Designing a minibinder against a TOBE domain-containing protein

The target is a TOBE domain-containing protein from a Kiritimatiellia bacterium.

Target sequence: MNFFTGTIEPAEGGLWFNEGGFRVRLSDELAARADAWSGKEVVFGIRPEDIADTLYVGNPAPDHCLKARVDVIEPMGAEVFIYFTTGRHSFVARMNTTEQAEVNQELSLIFSMKKAHLFHPETGARLA

Starting binder: GPEEILRRLEELVAQARRLAREGRPFDPAEFYRAFERVLRVFPHLRLQARAFDYARDDEEQVEVAMSFRHRVRREIERLAAQ

Co-folded model of the target and the binder:
């Protein structure tokens, strides 16, 4: 699971996770559990399998998208692990070997926000 | 030193990947011991190390260890560039 430190922020009729370099809108289920954390620091979690390149996604929801730069590409047979940086955080995505990426390339990525998690910034306890 | 800690972590990852390809279990306790050594040098990586506790199976544990090894390598490179 990848971890990002950032803040919960109300905007556009919903709650968002603001990493500082990108924002992603929480699902309604996650937002309902995160309301008490509005304006506060949290840890956002998402698994490598729940991250995709928007190039290979039909009609990607803009509220779930971010930009990140490819740092390392590690082949794993039928899959590839691509390590990214946002400048503030490093993370990894598990992608198909037929998808093309190059080191130092900036990609537009989408998170499966229904699979996202929140954690307490000090204890690491799961909030939702 | 830090390079020795990284070398040990790389050895454990390589071993765990071989065992996973063979359908054989690996001992997670060796990873916890290696992570403790890392966290004495890089305590700010504590949350990333805890990702190992959230792994659902052995395959995901290997994925977390690979990611953590990559993060440790970057921290060592950062120190060397000072």
């Amino acid at each position: 699971m990848n971890f990002f430190t950032g803040t919960i922020e109300p905007a556009e009729g919903g709650l968002w996770f603001n990493e500082g370099g990108f924002r992603v809108r929480l699902s309604d289920e996650l937002a309902a559990r995160a309301d008490a954390w509005s304006g506060k620091e949290v840890v956002f979690g998402i698994r490598p399998e729940d991250i995709a390149d928007t190039l290979y996604v039909g009609n990607p929801a803009p509220d779930h998208c971010l930009k990140a730069r490819v740092d390392v590409i590690e082949p794993m047979g039928a899959e590839v692990f691509i390590y990214f940086t946002t400048g503030r955080h490093s993370f990894v995505a598990r992608m198909n070997t037929t998808e093309q990426a190059e080191v130092n390339q900036e990609l537009s990525l989408i998170f499966s926000m229904k699979k996202a998690h929140l954690f307490h910034p000090e204890t690491g306890a799961r909030l939702a | 030193g830090p390079e020795e800690i990284l070398r040990r972590l790389e050895e454990l990852v390589a071993q765990a990947r071989r065992l996973a390809r063979e359908g054989r279990p690996f001992d997670p306790a060796e990873f916890y011991r290696a992570f403790e050594r890392v966290l004495r040098v890089f305590p700010h990586l504590r949350l990333q190390a805890r990702a190992f506790d959230y792994a659902r199976d052995d395959e995901e544990q290997v994925e977390v260890a690979m990611s953590f090894r990559h993060r440790v390598r970057r921290e060592i490179e950062r120190l060397a560039a000072q």

All structures and effects described here are computed predictions, judged at the binding interface, rather than measurements.

Round 1. The starting binder is the first template. Its E63, on helix 4, forms a salt bridge with target R94 and rests against F81, close to the like-charged E49, while its V64 grazes target M1. What do the swaps E63G and V64I do together?

Result: The pair is predicted to be severely damaging, and no reliable binding arrangement emerges. Glycine removes the bridging side chain and tends to destabilize helices, a likely cause, although I64 may contribute.

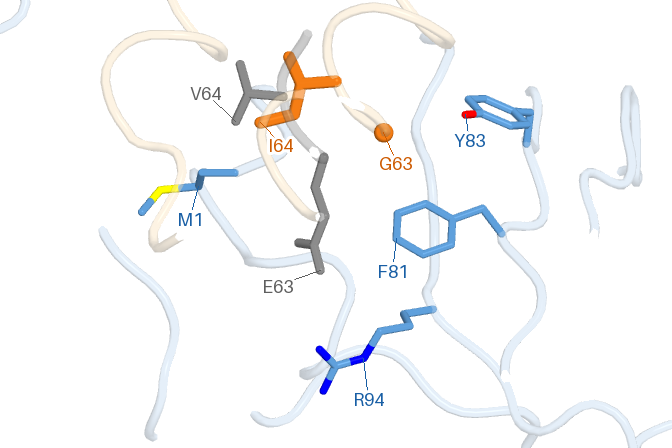
E63G and V64I near target M1, F81, Y83 and R94, with old side chains gray, new ones orange and target residues blue. Dashes in these pictures mark polar contacts in a single prediction; the text follows the consensus of the predictions, so the two can differ.

Round 2. Binder R56, in a loop, pairs with target E49 and lies against R47 despite their shared positive charge. Binder S67, on helix 4, only brushes target Y83 and V92. How does R56E with S67V fare?

Result: These swaps are predicted to be damaging. V67 packs against target V92, but E56 loses the E49 bridge and hardly reaches R47, which may outweigh that gain.

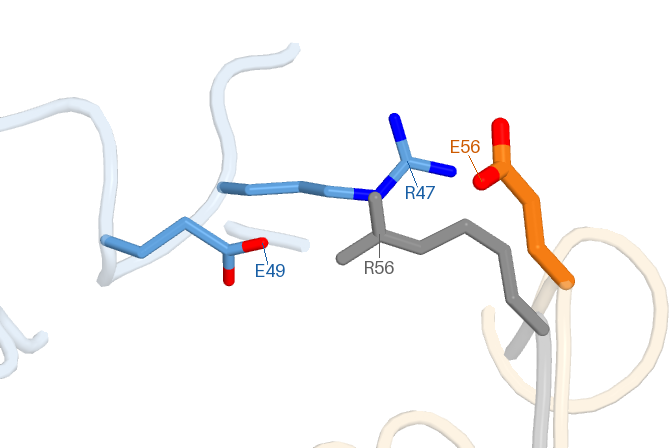
R56E beside target R47 and E49.

Round 3. What happens with R56E alone, at the same loop position next to target R47 and E49?

Result: The single swap is also predicted to be damaging, even though E56 now forms a salt bridge with target R47. Arginine's pairing with E49 and its packing along R47 seem to be worth more.

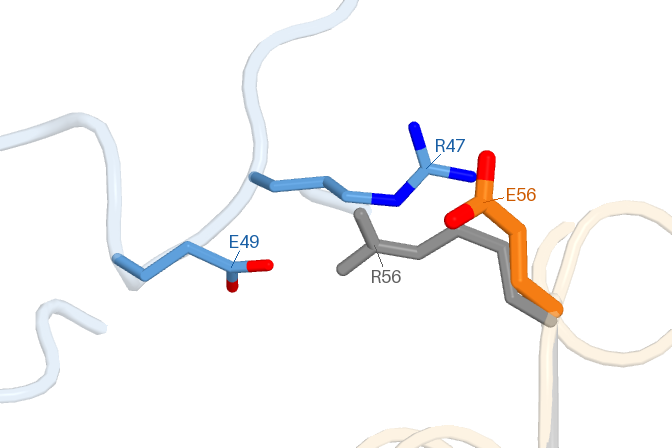
R56E on its own, with target R47 and E49.

Round 4. Binder L47, on helix 3, sits against target F3 and V43. What is the effect of L47H?

Result: A damaging effect is predicted. H47 keeps both neighbors, reaches target P121 and hydrogen-bonds to its backbone. The extra contacts do not help, perhaps because leucine suits this nonpolar patch better than a rigid, polar ring.

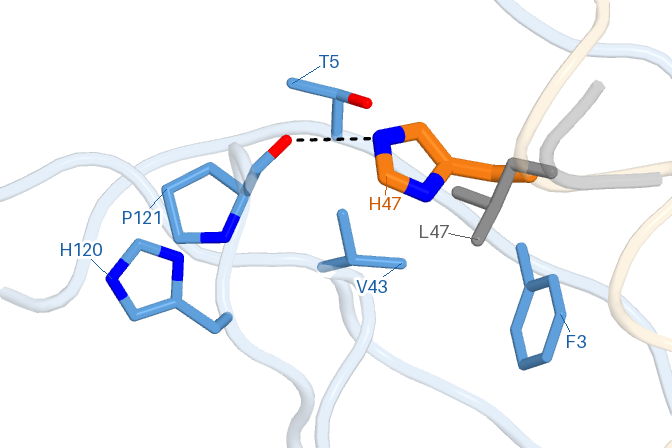
L47H among target F3, T5, V43, H120 and P121.

Round 5. Neither binder E11, on helix 1, nor F26, in a loop, touches the target consistently. What follows from E11R and F26V?

Result: The pair is predicted to be advantageous, and both swaps enter the template. Neither new residue makes a lasting contact, and binder M66 stops packing against target E74, so the contacts do not explain the gain.

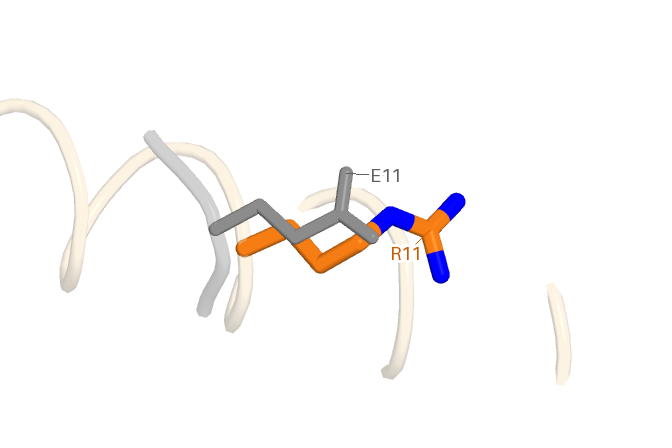
E11R, with no target residue near enough to draw.

Round 6. Binder R50, on helix 3, hydrogen-bonds to the backbone of target T123. Binder E60, on helix 4, leans on target R47 and forms a salt bridge with it. What about R50N with E60A?

Result: The prediction is strongly damaging. Both shorter side chains lose their hold on the target, and the binder's R56 and E63 lose their bridges to target E49 and R94. Removing two polar anchors probably shifts the wider interface, though their shares cannot be separated.

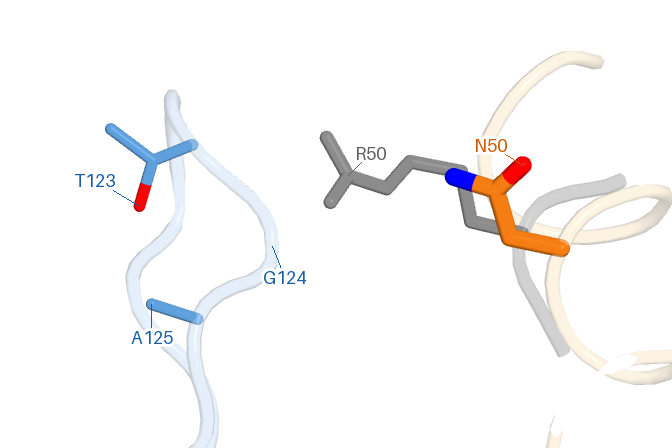
R50N near target T123, G124 and A125.

Round 7. Binder Y54, on helix 3, packs against target F3 and F119. Its backbone hydrogen-bonds to target R47, and its hydroxyl to the backbone of G124. How does Y54F compare?

Result: The swap is predicted to be tolerated, with no clear change, so the template keeps tyrosine. F54 retains everything except the G124 bond, suggesting that the hydroxyl adds little.

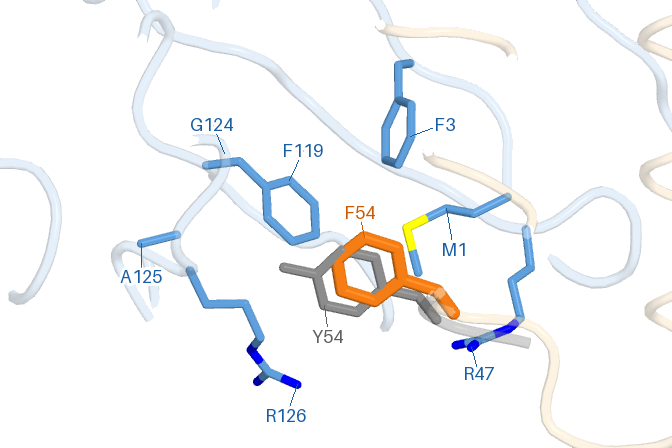
Y54F with target M1, F3, R47, F119 and G124 among its neighbors.

Round 8. Binder L47 covers target F3 and V43, while R69, on helix 4, pairs with target E74. What do L47F and R69D do?

Result: Together they are predicted to be highly damaging. F47 additionally reaches target F119, P121 and G124, but binder Y54 comes off target F3, and D69 makes no lasting contact. The larger ring may crowd Y54, and aspartate cannot pair with acidic E74; either could be responsible.

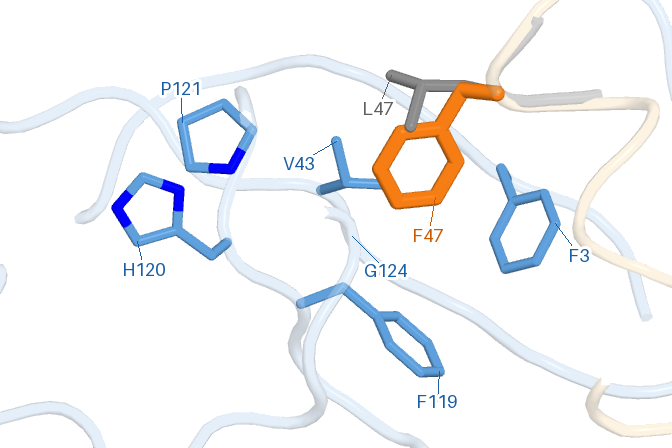
L47F among target F3, V43, F119, H120, P121 and G124.

Round 9. Binder Y54 rests on target F3 and F119, and R56 lies along target R47 while bridging to E49. What comes of Y54L with R56K?

Result: The combination is predicted to be damaging. L54 keeps the packing partners but loses the G124 bond, and K56 keeps the E49 bridge but no longer packs on R47. Since round 7 tolerates losing that bond, the likelier cost is the missing aromatic ring, arginine's packing, or both.

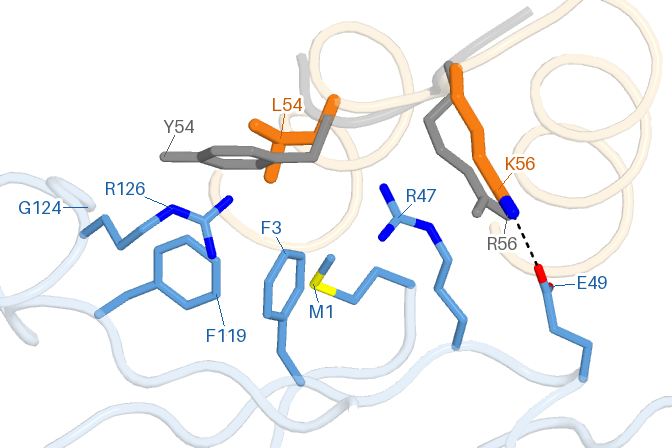
Y54L and R56K near target F3, R47, E49, F119 and G124.

Round 10. Binder M66, on helix 4, nestles against target M76 and F81. What does M66R change?

Result: Arginine is predicted to be tolerated, leaving the template as it is. R66 keeps M76, gives up F81 and forms a salt bridge with target E74, while binder R17 loses its own bridge to E74. One arginine appears simply to replace another.

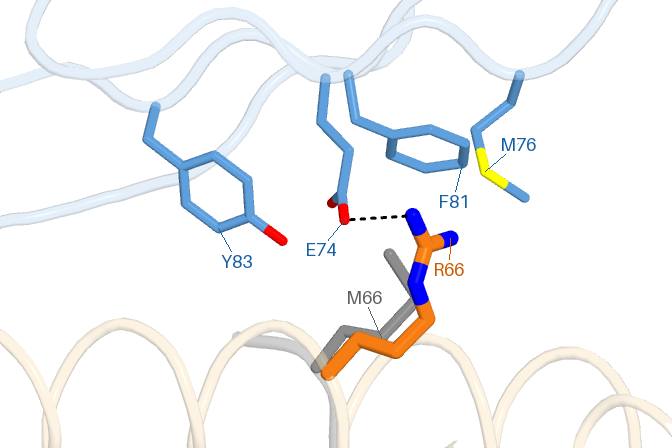
M66R beside target E74, M76, F81 and Y83.

Round 11. In the template, binder H70, on helix 4, hydrogen-bonds to target D71 and packs against V72 and Y83. How does H70Y fare?

Result: This swap is predicted to be advantageous and is carried forward. Y70 preserves those contacts and also packs against D71, while binder R71 gains a hydrogen bond to the backbone of target S90. The larger ring probably covers these strands more fully while still offering a polar group.

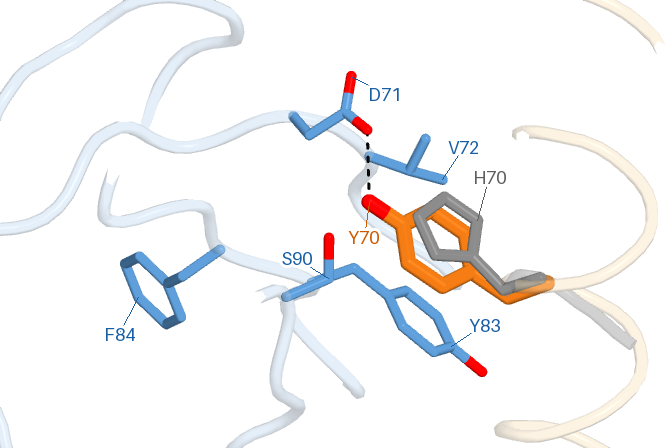
H70Y with target D71, V72, Y83, F84 and S90.

Round 12. Binder R74, on helix 4, forms a salt bridge with target D71. What happens with R74K?

Result: Lysine is predicted to be tolerated, with no net gain, and is not adopted. The bridge survives, suggesting that either positive side chain serves. Elsewhere, binder R71 loses its bond to target S90, and R17 gains one to the backbone of target P75.

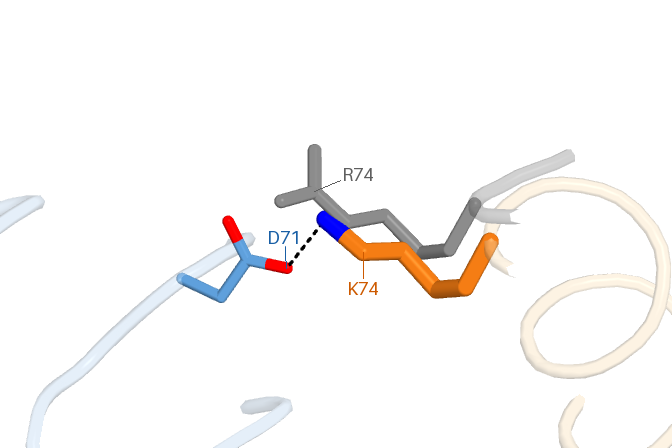
R74K next to target D71.

Round 13. Binder F52, on helix 3, has no regular target partner, and R71, on helix 4, hydrogen-bonds to the backbone of target S90. What is the effect of F52L with R71H?

Result: An advantageous effect is predicted, and the template takes both swaps. H71 packs against S90 in place of the hydrogen bond, L52 still has no steady partner, and binder M66 regains target E74. A snugger fit at S90 or an adjustment within the binder could explain it, but neither swap is tested alone.

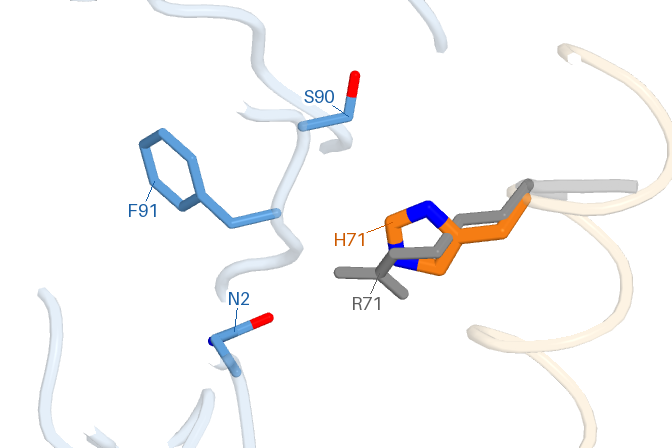
R71H near target N2, S90 and F91.

Round 14. Binder F68, on helix 4, makes no consistent target contact, and R74 still pairs with target D71. How do F68M and R74K compare?

Result: The pair is predicted to be tolerated but no better, so the template stands. M68 finds no partner and K74 keeps the bridge, in line with round 12.

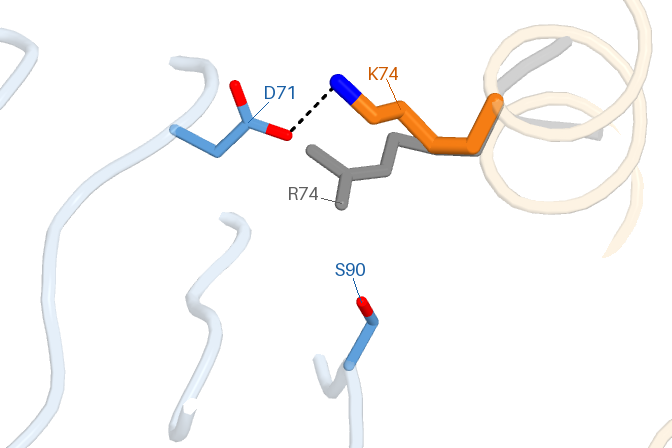
R74K with target D71 and S90.

Round 15. Binder E60 bridges to target R47 while sitting near the like-charged E49. Binder E63 bridges to target R94 and packs against P48 and F81. What follows from E60Q and E63M?

Result: These swaps are predicted to be damaging. Q60 hydrogen-bonds to E49, and M63 packs against F81 and R94, but both salt bridges disappear. Together with rounds 1 and 6, this suggests that neutral contacts are a poor substitute for the charges here.

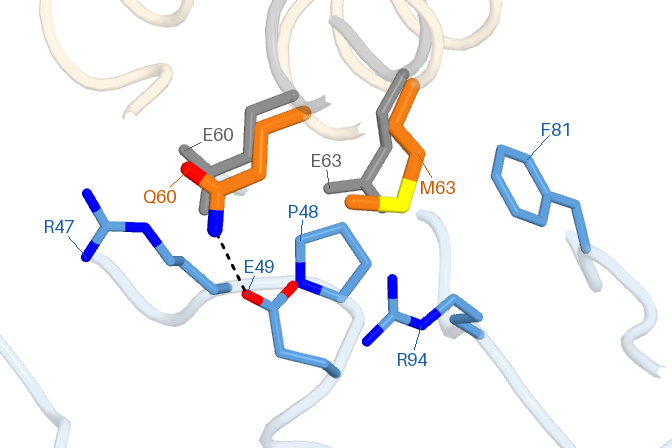
E60Q and E63M among target R47, P48, E49, F81 and R94.

Round 16. Binder S67 just skims target Y83 and V92. What does S67A do?

Result: Alanine is predicted to be tolerated, without a clear difference, and serine stays. A67 touches the same residues just as lightly, so the hydroxyl seems to contribute little.

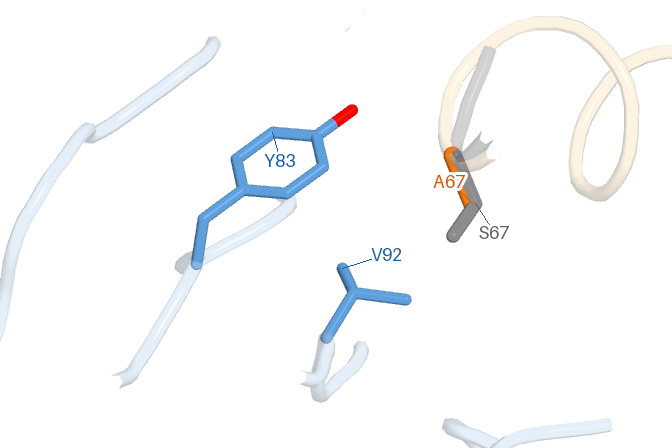
S67A beside target Y83 and V92.

The best design is the template from round 13, carrying E11R, F26V, F52L, H70Y and R71H. It is predicted to be far better than the start, with a confidently modelled interface.

Final binder: GPEEILRRLERLVAQARRLAREGRPVDPAEFYRAFERVLRVFPHLRLQARALDYARDDEEQVEVAMSFRYHVRREIERLAAQ

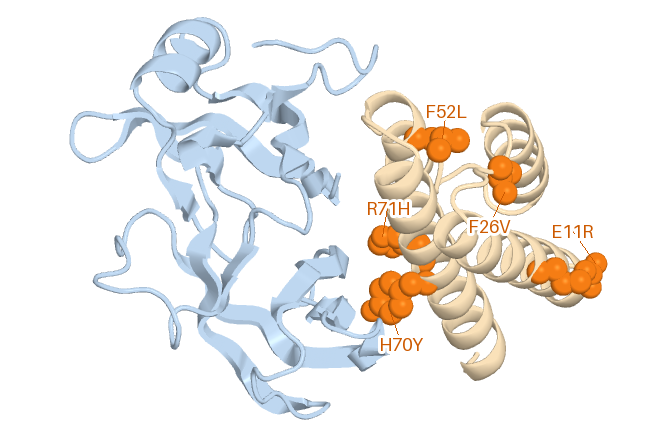
The whole final complex, with the target pale blue, the binder pale orange and side chains that differ from the start as orange spheres.

For this target, the predictions favor binder helices 3 and 4 presenting nonpolar patches flanked by matched charges. On helix 3, they favor leucine at 47 against target F3 and V43, and tyrosine or phenylalanine at 54 against F3 and F119. On helix 4, they favor tyrosine at 70 over target D71, V72 and Y83, with methionine or arginine at 66 and serine or alanine at 67. Histidine at 71 is supported only together with L52.

The favored charges are arginine at binder 56 for target E49, glutamates at 60 and 63 for target R47 and R94, and arginine or lysine at 74 for target D71. Binder R17 and R69 both pair with target E74. The cases for keeping R50, E60, E63 and R69 rest on paired swaps, and R17 is never varied.

The predictions disfavor rings at binder 47, a charge reversal at 56 and removal of the acids at 60 and 63. Extra contacts alone do not reliably improve the modelled binding, whereas swaps away from the target, such as E11R with F26V, sometimes do.